Tuning an antibody Fv against the FAD assembly factor SdhE

The target was the FAD assembly factor SdhE from an unclassified Sandarakinorhabdus; the sequence shown may be one domain of it. SdhE proteins help attach the FAD cofactor to a subunit of succinate dehydrogenase.

Target sequence: MSHDHRLRRLNFRAWHRGTKEADLLIGGFATRYAAGWNDAELRWFEAILDEQDVDVMGWAFGTIAVPPAFQGPLMDDLKKLDYVAVAMR

The binder was an antibody Fv, a VH domain paired with a VL domain. Residues are numbered sequentially along each chain as shown.

Starting design: VH: EVKLVESGGGLVAPGGSLKLSCAASGFTISSSDMSWVRQTPEKRLEWVAYILSFFNLKYYPDTVKGRFTISRDNAKNTLYLQMSSLKSEDTAIYYCIRIDEDIDYWGQGTTLTVSS VL: DVLMTQTPLSLPVSLGDQASISCRSSQTLLDFYGESYLEWYLQKPGQSPKLLIYRVSNRASGVPDRFSGSGSGTDFTLKISRVEAEDLGVYYCFQTLYLPLTFGGGTKLEIK

In silico complex, binder last:
Amino acid sequence: MSHDHRLRRLNFRAWHRGTKEADLLIGGFATRYAAGWNDAELRWFEAILDEQDVDVMGWAFGTIAVPPAFQGPLMDDLKKLDYVAVAMR
Amino acid sequence: EVKLVESGGGLVAPGGSLKLSCAASGFTISSSDMSWVRQTPEKRLEWVAYILSFFNLKYYPDTVKGRFTISRDNAKNTLYLQMSSLKSEDTAIYYCIRIDEDIDYWGQGTTLTVSS
Amino acid sequence: DVLMTQTPLSLPVSLGDQASISCRSSQTLLDFYGESYLEWYLQKPGQSPKLLIYRVSNRASGVPDRFSGSGSGTDFTLKISRVEAEDLGVYYCFQTLYLPLTFGGGTKLEIK
């Protein structure tokens, strides 16, 4: 699968979570940050997409402790929430 | 009909405080994305504060962060901008804004003058 | 911060002329899907600013089709196909991709 095809599939999954709140957070994050990711970062996010949205959102807001497997710079970016402000229009 | 009416502007000495109000009608403020934008005497527009319906997330530029607070009273359907440690650079017309997908609504503005 | 630069600062026209206003951003306003986050506002004398265009080329509700936006990434243009008296005022571009949200310095559309 080409890098571009993988990114498009990943962004589709990110924006189709089933609630507006999860779409905005997870989709907005991918839209803001994913273009610069290498293979390891893409695998990290693919694993995020397999998790429950309530857990992912709890990690982002800091209300649920982040599992060690997900800790790192990308989780730090997810916690910034700056990408949510862009999603209005 | 959506309507926004700002109030509470005036003349304040440097270091002073002032709270602006924006009375909203024709929509529910708690479910809306709202903003404050100011226009300086030189006619430049500057974004000042933002509050999202999404978990009431609040955002500010560094120029006002720590001095200004956006908030809303859902029972009164009113948006606020609490301002403190005011500087001459804060002199402007302050506009309350409701942001929607294909339109926004601006109030008429209220004027703050910070002068020694 | 994203710097938004508008040219010209003043644009004198005759009624019925085509007008073209440029806006440039100091960094790309492009997202992963190829959408750019650029808006245009008009402030008529004595009035609050009013949204004309969002996401580069989409006319806001009630905006006449003589207004059109174009561009991508860092270079954007607003065109008015036939200027009417009601179009006179100051035009601002505005980027919404990066915090802090930032406006251009304005372009005054005025009669020759």

The site on the target combined greasy and charged surface. Helical residues L24, L25, M57, F61, V84, A85 and V86 offered mostly apolar contacts, as did L81 and M88 in loops. A second helical stretch held L7, R8, L10 and N11, near T31, R32, A34 and A35. R89, the last residue shown, added a positive charge.

In the starting model, the VH covered much of the apolar surface with its CDR-H2: F54 reached the target's E21, L25, F61 and V84, while F55 sat against M57 and F61. CDR-H3 and parts of the VL surrounded R89, with salt bridges from VH D104 and VL E39. CDR-L1 lay over the L7 to N11 stretch. Every structure and every change in binding described here is a computed prediction, and none has been tested at the bench. Each variant was compared with the current lead, the best design up to that point.

The first variant carried the VH mutation F55->V in CDR-H2. Its predicted affinity was far lower, so the starting design remained the current lead. F55 had rested against the target's M57 and F61, and V55 could not be placed with any confidence. Valine is smaller and lacks an aromatic ring, so it probably filled this apolar spot poorly.

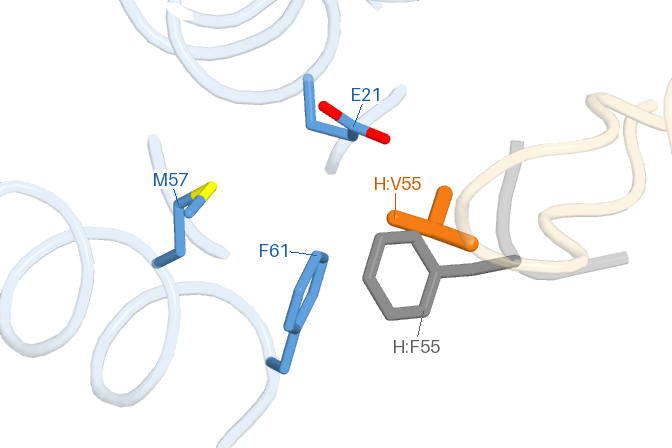
Close-up of VH F55->V, with the old side chain gray, the new one orange and the target's E21, M57 and F61 blue. Only one of the repeated predictions is pictured each time, with dashes for its possible hydrogen bonds; only those that persist from model to model count as bonds in the text.

The next variant tested VH E101->W in CDR-H3. Computed binding was essentially unchanged, and the lead stayed in place. E101 had only brushed the target's R89, and W101 did no more. Exchanging a negative charge for a large aromatic ring probably mattered little because neither side chain was much engaged.

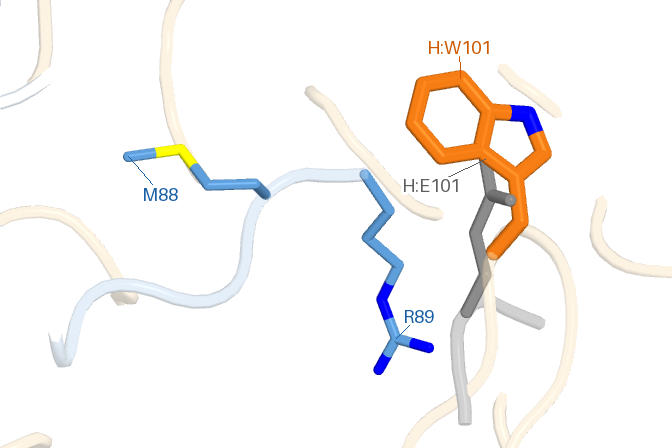
Close-up of VH E101->W beside the target's M88 and R89.

On the VL, Y98->L in CDR-L3 was predicted to be roughly neutral, and it was not carried forward. Both Y98 and L98 lay against the target's R32, which suggests that an aliphatic side chain could cover this arginine about as well as an aromatic one. Elsewhere, VH Y50 and I99 lost their contacts with the target's M88, without a clear cost in the prediction.

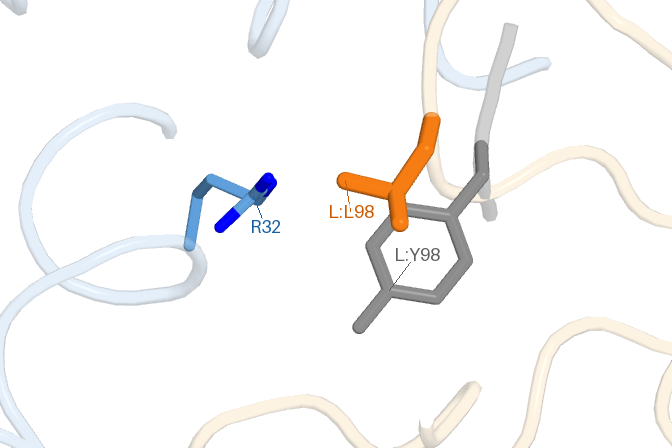
Close-up of VL Y98->L beside the target's R32.

VH L52->D, in CDR-H2, outperformed the lead by a wide margin in silico and became the current lead. L52 had touched the target's V84 and M88; D52 kept only V84. Nearby, F54 gave up L25, F61 and V84 for K20, while F55 gained L25 and V84. An acidic residue is an unexpected fit for apolar surroundings, and these contacts do not explain so large a gain.

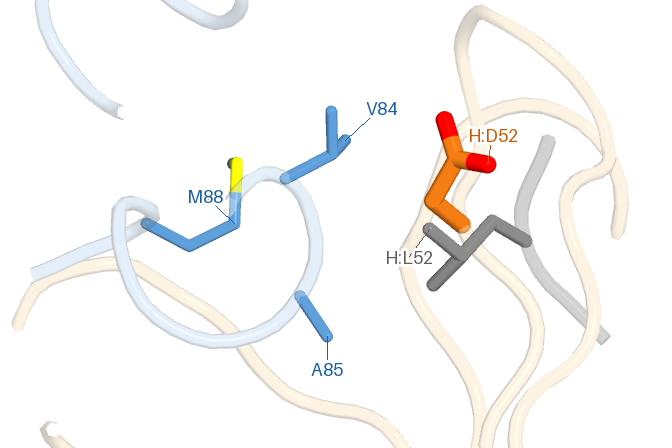
Close-up of VH L52->D beside the target's V84, A85 and M88.

With D52 in place, VH Y59->L, also in CDR-H2, was inferior by the score, and the lead was kept. The side chain of Y59 had hydrogen-bonded to the backbone of the target's L81 and rested on A85. L59 made only slight contact with L81, D82 and A85, and VH L57 lost F61. Leucine cannot form a side-chain hydrogen bond, which may account for part of the loss.

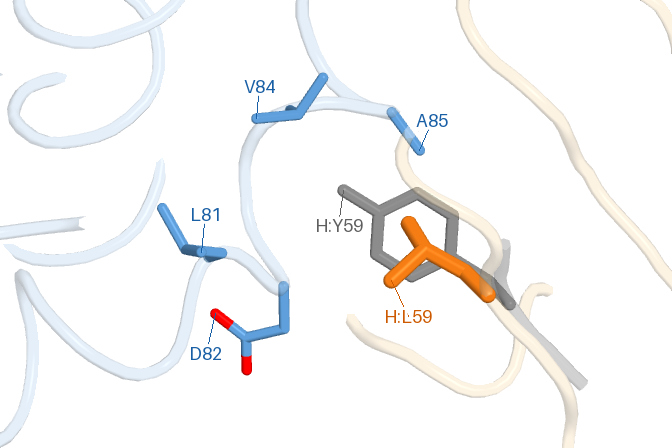
Close-up of VH Y59->L beside the target's L81, D82, V84 and A85.

VL Y37->N, in CDR-L1, was predicted to be severely harmful, and the lead did not change. Y37 had lain against the target's T31, whereas N37 made no steady contact. Other contacts were exchanged around it: VL Y41 lost its hydrogen bond to R89 and VL L97 left T31, while VL F32 gained T31 and VL Y33 gained a hydrogen bond to N11 but left R8. The small, polar asparagine probably could not replace the tyrosine's aromatic bulk.

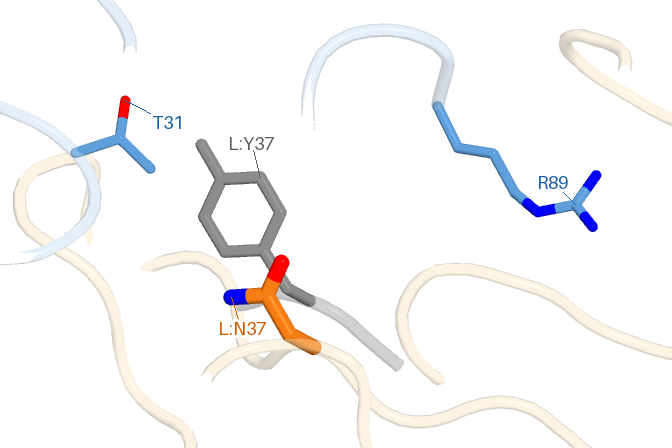
Close-up of VL Y37->N beside the target's T31 and R89.

The VH mutation D33->P in CDR-H1 lowered computed binding, so it was set aside. Residue 33 hardly met the target's M88 either before or after, but the whole pose shifted. VH Y50 moved from A85 to V86, Y59 hydrogen-bonded to the backbone of V84 and reached V86, D52 lost V84, and L57 lost F61. The penalty therefore seems more likely to reflect the shifted pose than any contact of residue 33 itself.

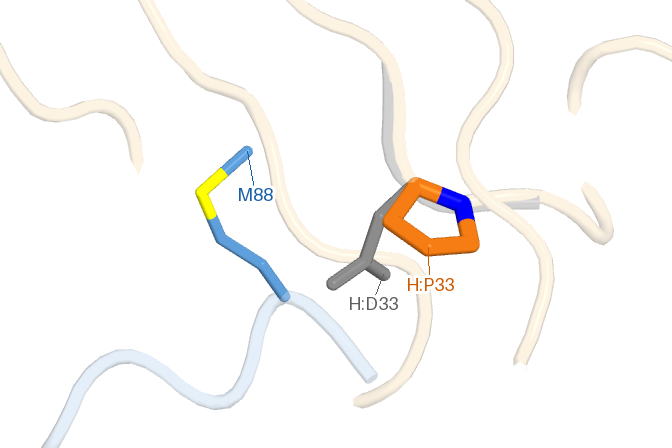
Close-up of VH D33->P beside the target's M88, with the old binder laid onto the new pose.

VL Y33->I, in CDR-L1, was superior by the score and became the current lead. Y33 had rested on the target's R8 and N11. I33 kept N11, added L7, and met R8 through a hydrogen bond from its own backbone. A compact apolar side chain probably suited the neighborhood of L7 better than the larger, partly polar tyrosine.

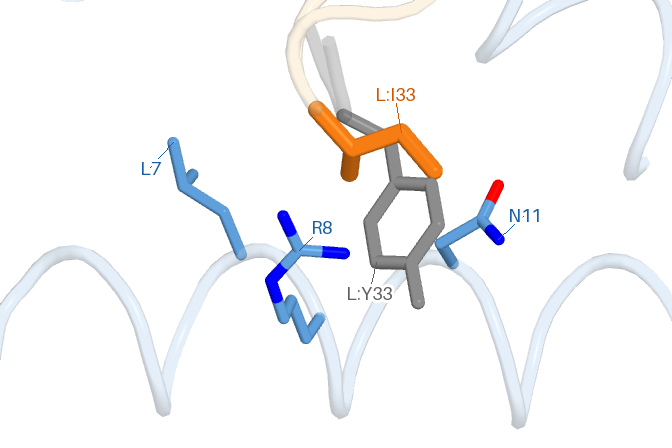
Close-up of VL Y33->I beside the target's L7, R8 and N11.

At VL framework position 54, Y54->F left predicted affinity about where it was, and the lead stood. Both rings lay against the target's R89. The two side chains differ only by a hydroxyl group, so that group apparently contributed little here, while the aromatic face was retained.

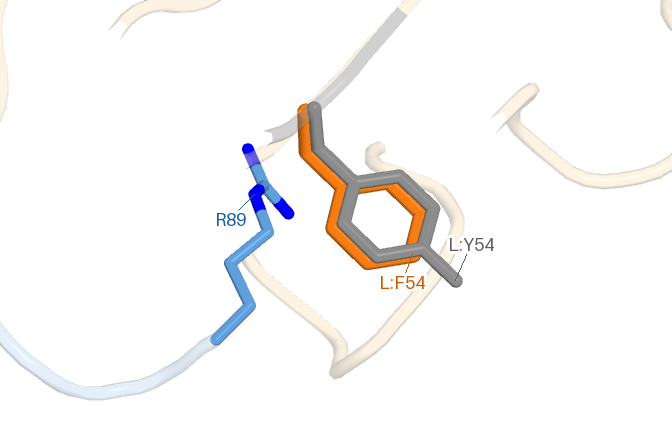
Close-up of VL Y54->F beside the target's R89.

The next variant combined three mutations: VH D52->L, which restored the starting residue, VH Y59->L, and VL L101->N in CDR-L3. Computed binding went up, and the trio became the current lead. L52 touched the target's V84 and regained M88. L59 gave up the hydrogen bond to the backbone of L81 and the contact with A85, but settled against D82. VL residue 101 had no steady target contact in either form. VH F54 returned to L25 and F61 and left K20, F55 lost L25 and V84, and Y50 gained M88. Y59->L had scored worse alone beside D52, so its effect may depend on its neighbors; no single member of the trio can be credited.

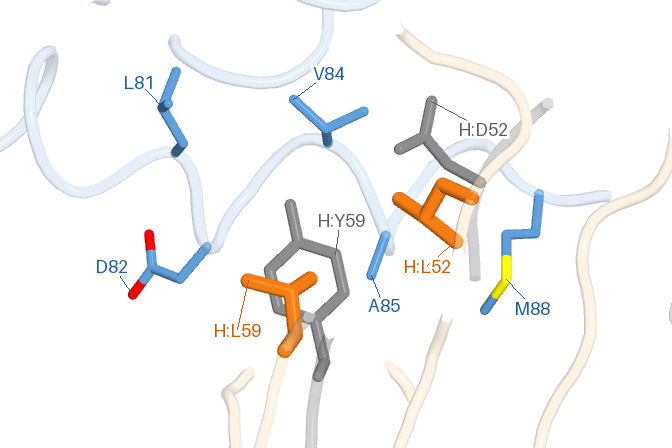
Close-up of VH Y59->L and D52->L beside the target's L81, D82, V84, A85 and M88.

VH position 33 was tried again, this time as D33->Y. The variant underperformed in silico and was not kept. Y33 held the target's M88 and added L24, yet F54 gave up L25, F61 and V84 for K20, while F55 picked up L24 and L25. The bulky ring may have gained its own contact at the expense of F54's apolar ones.

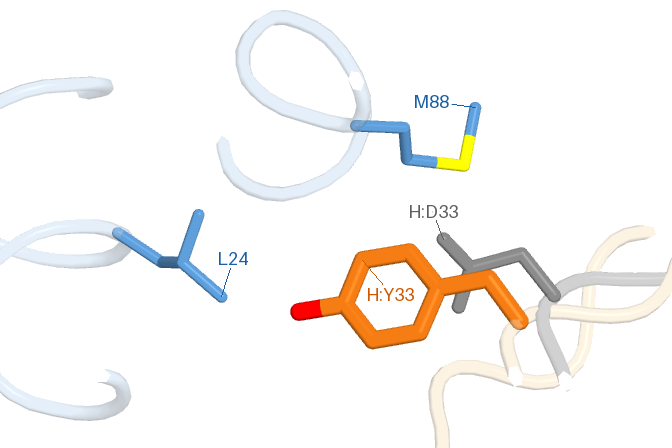
Close-up of VH D33->Y beside the target's L24 and M88.

Three VL mutations then came together: D31->L and F32->L in CDR-L1, and Y54->W in the framework. The set was predicted to be harmful, and the lead was unchanged. L31 still met the target's T31, and W54 still covered R89. F32, however, had touched L7, L10, N11, A30, A34 and A35, and L32 kept only L7. Contacts from VH L57 to V84, VL I33 to L7 and VL L97 to T31 also disappeared. The smaller side chain at 32 is a plausible contributor, though the set does not isolate it.

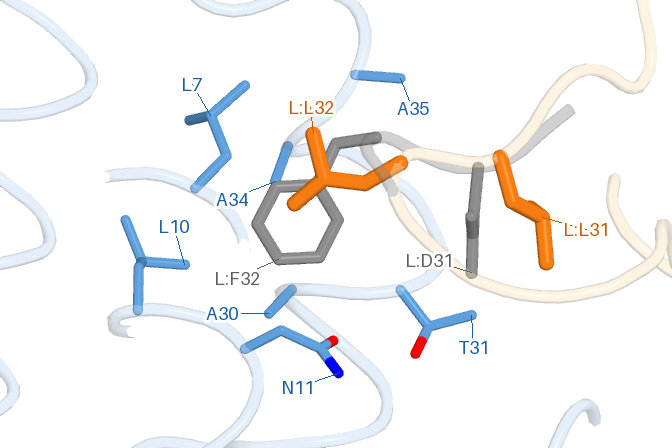
Close-up of VL F32->L and D31->L beside the target's L7, L10, N11, A30, T31, A34 and A35.

In CDR-H3, VH I103->Y was predicted to be harmless but no improvement, so the lead was retained. The backbone of I103 had hydrogen-bonded to the target's R89; Y103 came only marginally close to it. With several other binder residues still gathered around R89, losing this one bond may have been easy to tolerate.

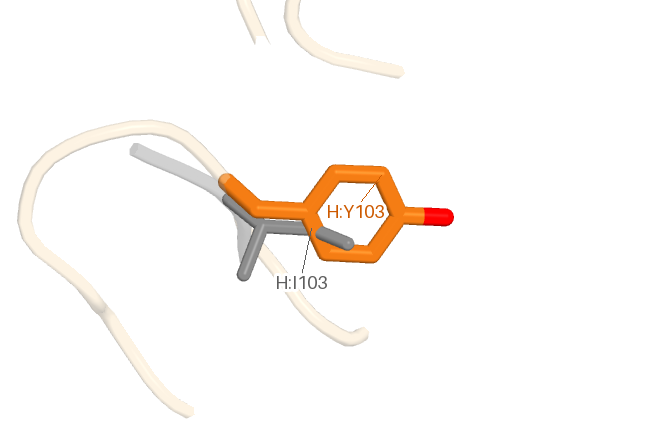
Close-up of VH I103->Y, where no target residue is close enough to be drawn.

VL I33->S revisited the CDR-L1 position where isoleucine had replaced tyrosine. Predicted affinity was lower, and I33 was kept. I33 had touched the target's L7, R8 and N11, whereas S33 had only a weak contact with N11. Serine is small and polar, so it probably gave up the apolar contact with L7 without a matching gain.

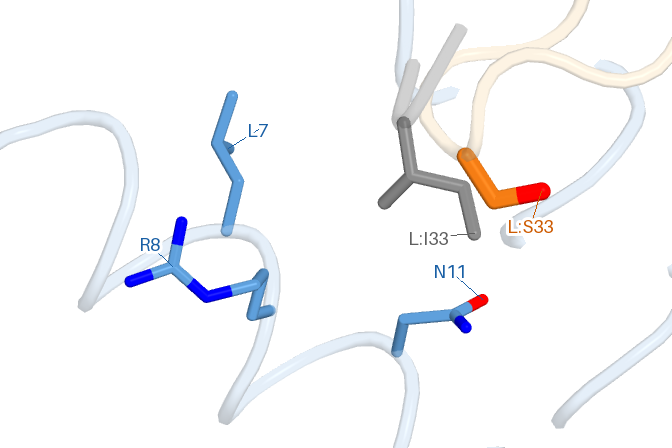
Close-up of VL I33->S beside the target's L7, R8 and N11.

Another VL set joined Y37->D in CDR-L1, Y54->D in the framework and Y98->G in CDR-L3. It scored below the lead and was dropped. D37 barely met the target's T31 and V86, which Y37 had covered, and G98 had little hold on R32. D54 still lay against R89. VH L57 lost V84, and the backbone hydrogen bond from VH I103 to R89 was gone. Losing tyrosine bulk at 37 and 98 may have hurt, but the separate contributions are unknown.

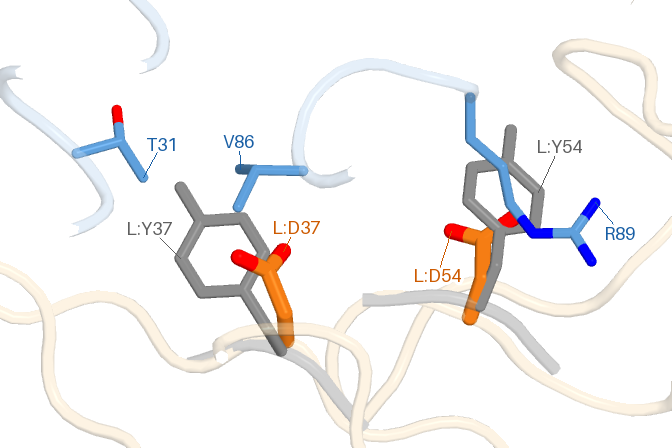
Close-up of VL Y37->D and Y54->D beside the target's T31, V86 and R89.

VL L30->F, in CDR-L1, produced no meaningful change in the prediction, and the lead held. Both L30 and F30 sat at the margin of the interface, with only slight contact with the target's A35. The extra aromatic bulk probably had little to act on.

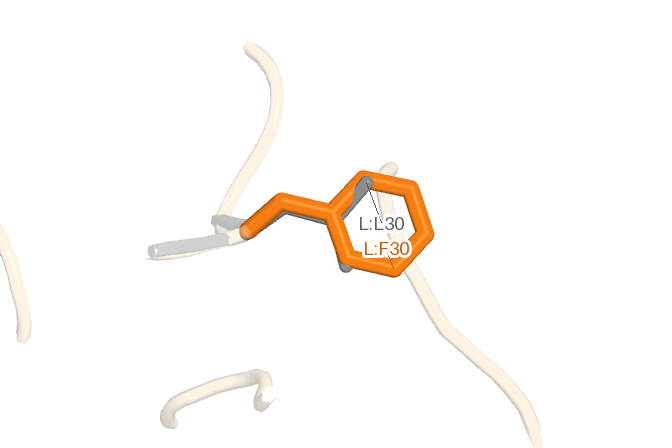
Close-up of VL L30->F, where no target residue is close enough to be drawn.

VL R55->K, in CDR-L2, also scored on a par with the lead and was not adopted. R55 had little contact with the target's R89, while the side chain of K55 hydrogen-bonded to the R89 backbone. Both residues are positively charged, and the new bond brought no clear predicted benefit.

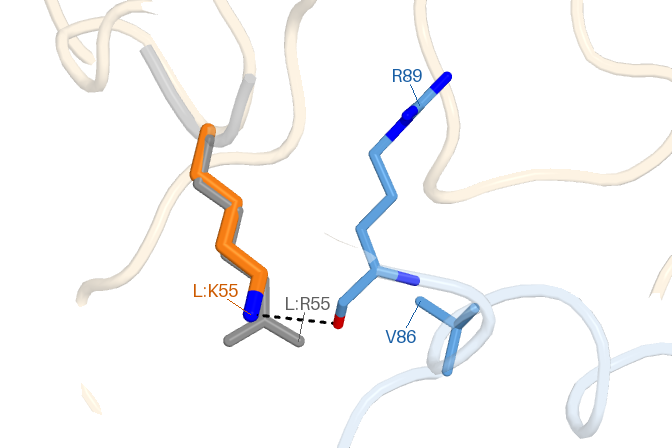
Close-up of VL R55->K beside the target's V86 and R89.

A further variant combined VH D104->W in CDR-H3 with VL F32->I and E39->D in CDR-L1. It was inferior by the score, and the lead was not replaced. W104 lay against the target's R89 but could not keep the salt bridge of D104. D39 kept its salt bridge to R89 but lost the closer packing of E39. I32 lost L10 and A30. VL T96 gained R89, while VH I99, D100 and I103 lost their contacts with it. Removing a negative charge beside R89 may have contributed, but the three mutations cannot be separated.

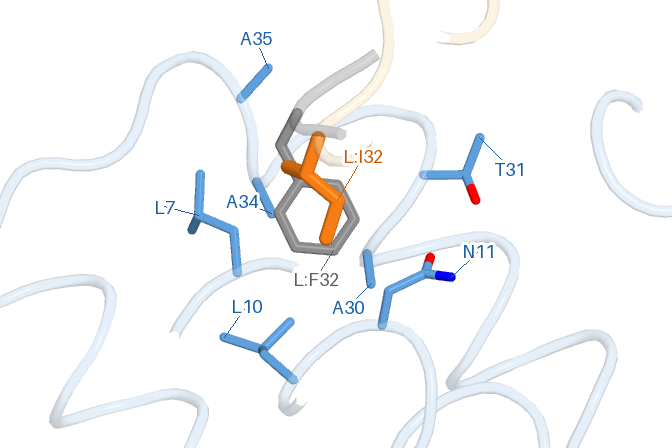
Close-up of VL F32->I beside the target's L7, L10, N11, A30, T31, A34 and A35.

The best design overall was therefore the one that combined VL I33 with VH L52, VH L59 and VL N101. Because position 52 had returned to leucine, it differed from the starting design at only three positions: VH Y59->L, VL Y33->I and VL L101->N. Its computed binding was far better than that of the starting design.

Best design: VH: EVKLVESGGGLVAPGGSLKLSCAASGFTISSSDMSWVRQTPEKRLEWVAYILSFFNLKLYPDTVKGRFTISRDNAKNTLYLQMSSLKSEDTAIYYCIRIDEDIDYWGQGTTLTVSS VL: DVLMTQTPLSLPVSLGDQASISCRSSQTLLDFIGESYLEWYLQKPGQSPKLLIYRVSNRASGVPDRFSGSGSGTDFTLKISRVEAEDLGVYYCFQTLYLPNTFGGGTKLEIK

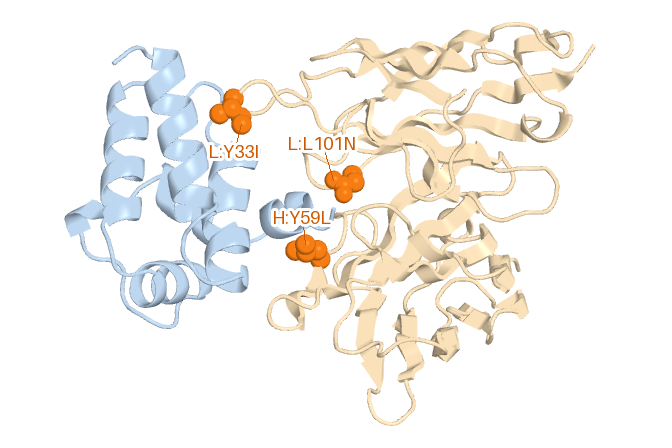
The whole final complex, with the target pale blue, the binder pale orange, and the side chains that differ from the start shown as orange spheres.

Taken together, the predictions favored a binder that met this target with apolar and aromatic side chains over its greasy surface and with negative charge near R89. In CDR-H2, VH F55 was the clearest requirement: it called for a large aromatic side chain against the target's M57 and F61, and valine was a poor substitute. VH positions 52 and 59 depended on context. Aspartate at 52 gave a large predicted gain in the starting design, yet leucine was present in the best one; leucine at 59 scored worse alone but belonged to a successful trio. Neither position supports a fixed rule. At VH 33, the starting aspartate was preferred to both proline and tyrosine.

In CDR-L1, VL position 33 favored a compact apolar residue near the target's L7, with isoleucine ahead of both tyrosine and serine. Tyrosine at VL 37 was strongly preferred to asparagine, and aspartate there appeared only in an unfavorable set. Phenylalanine at VL 32 made broad contacts, and both sets that replaced it with a smaller aliphatic residue scored worse, although other mutations came with them.

Around R89, keeping the acidic residues VH D104 and VL E39 looked prudent, though their changes were tested only together with F32->I. An aromatic residue at VL 54 was suitable, with tyrosine and phenylalanine equivalent. At VL 98, leucine served about as well as tyrosine, while glycine appeared only in a set that scored worse. VH 101 and 103 and VL 30 and 55 tolerated the single changes tried, so they offered room for variation but little predicted gain. The main things to avoid were shrinking the aromatic anchors, placing a small polar residue near L7, and judging a mutation in CDR-H2 without regard to its neighbors.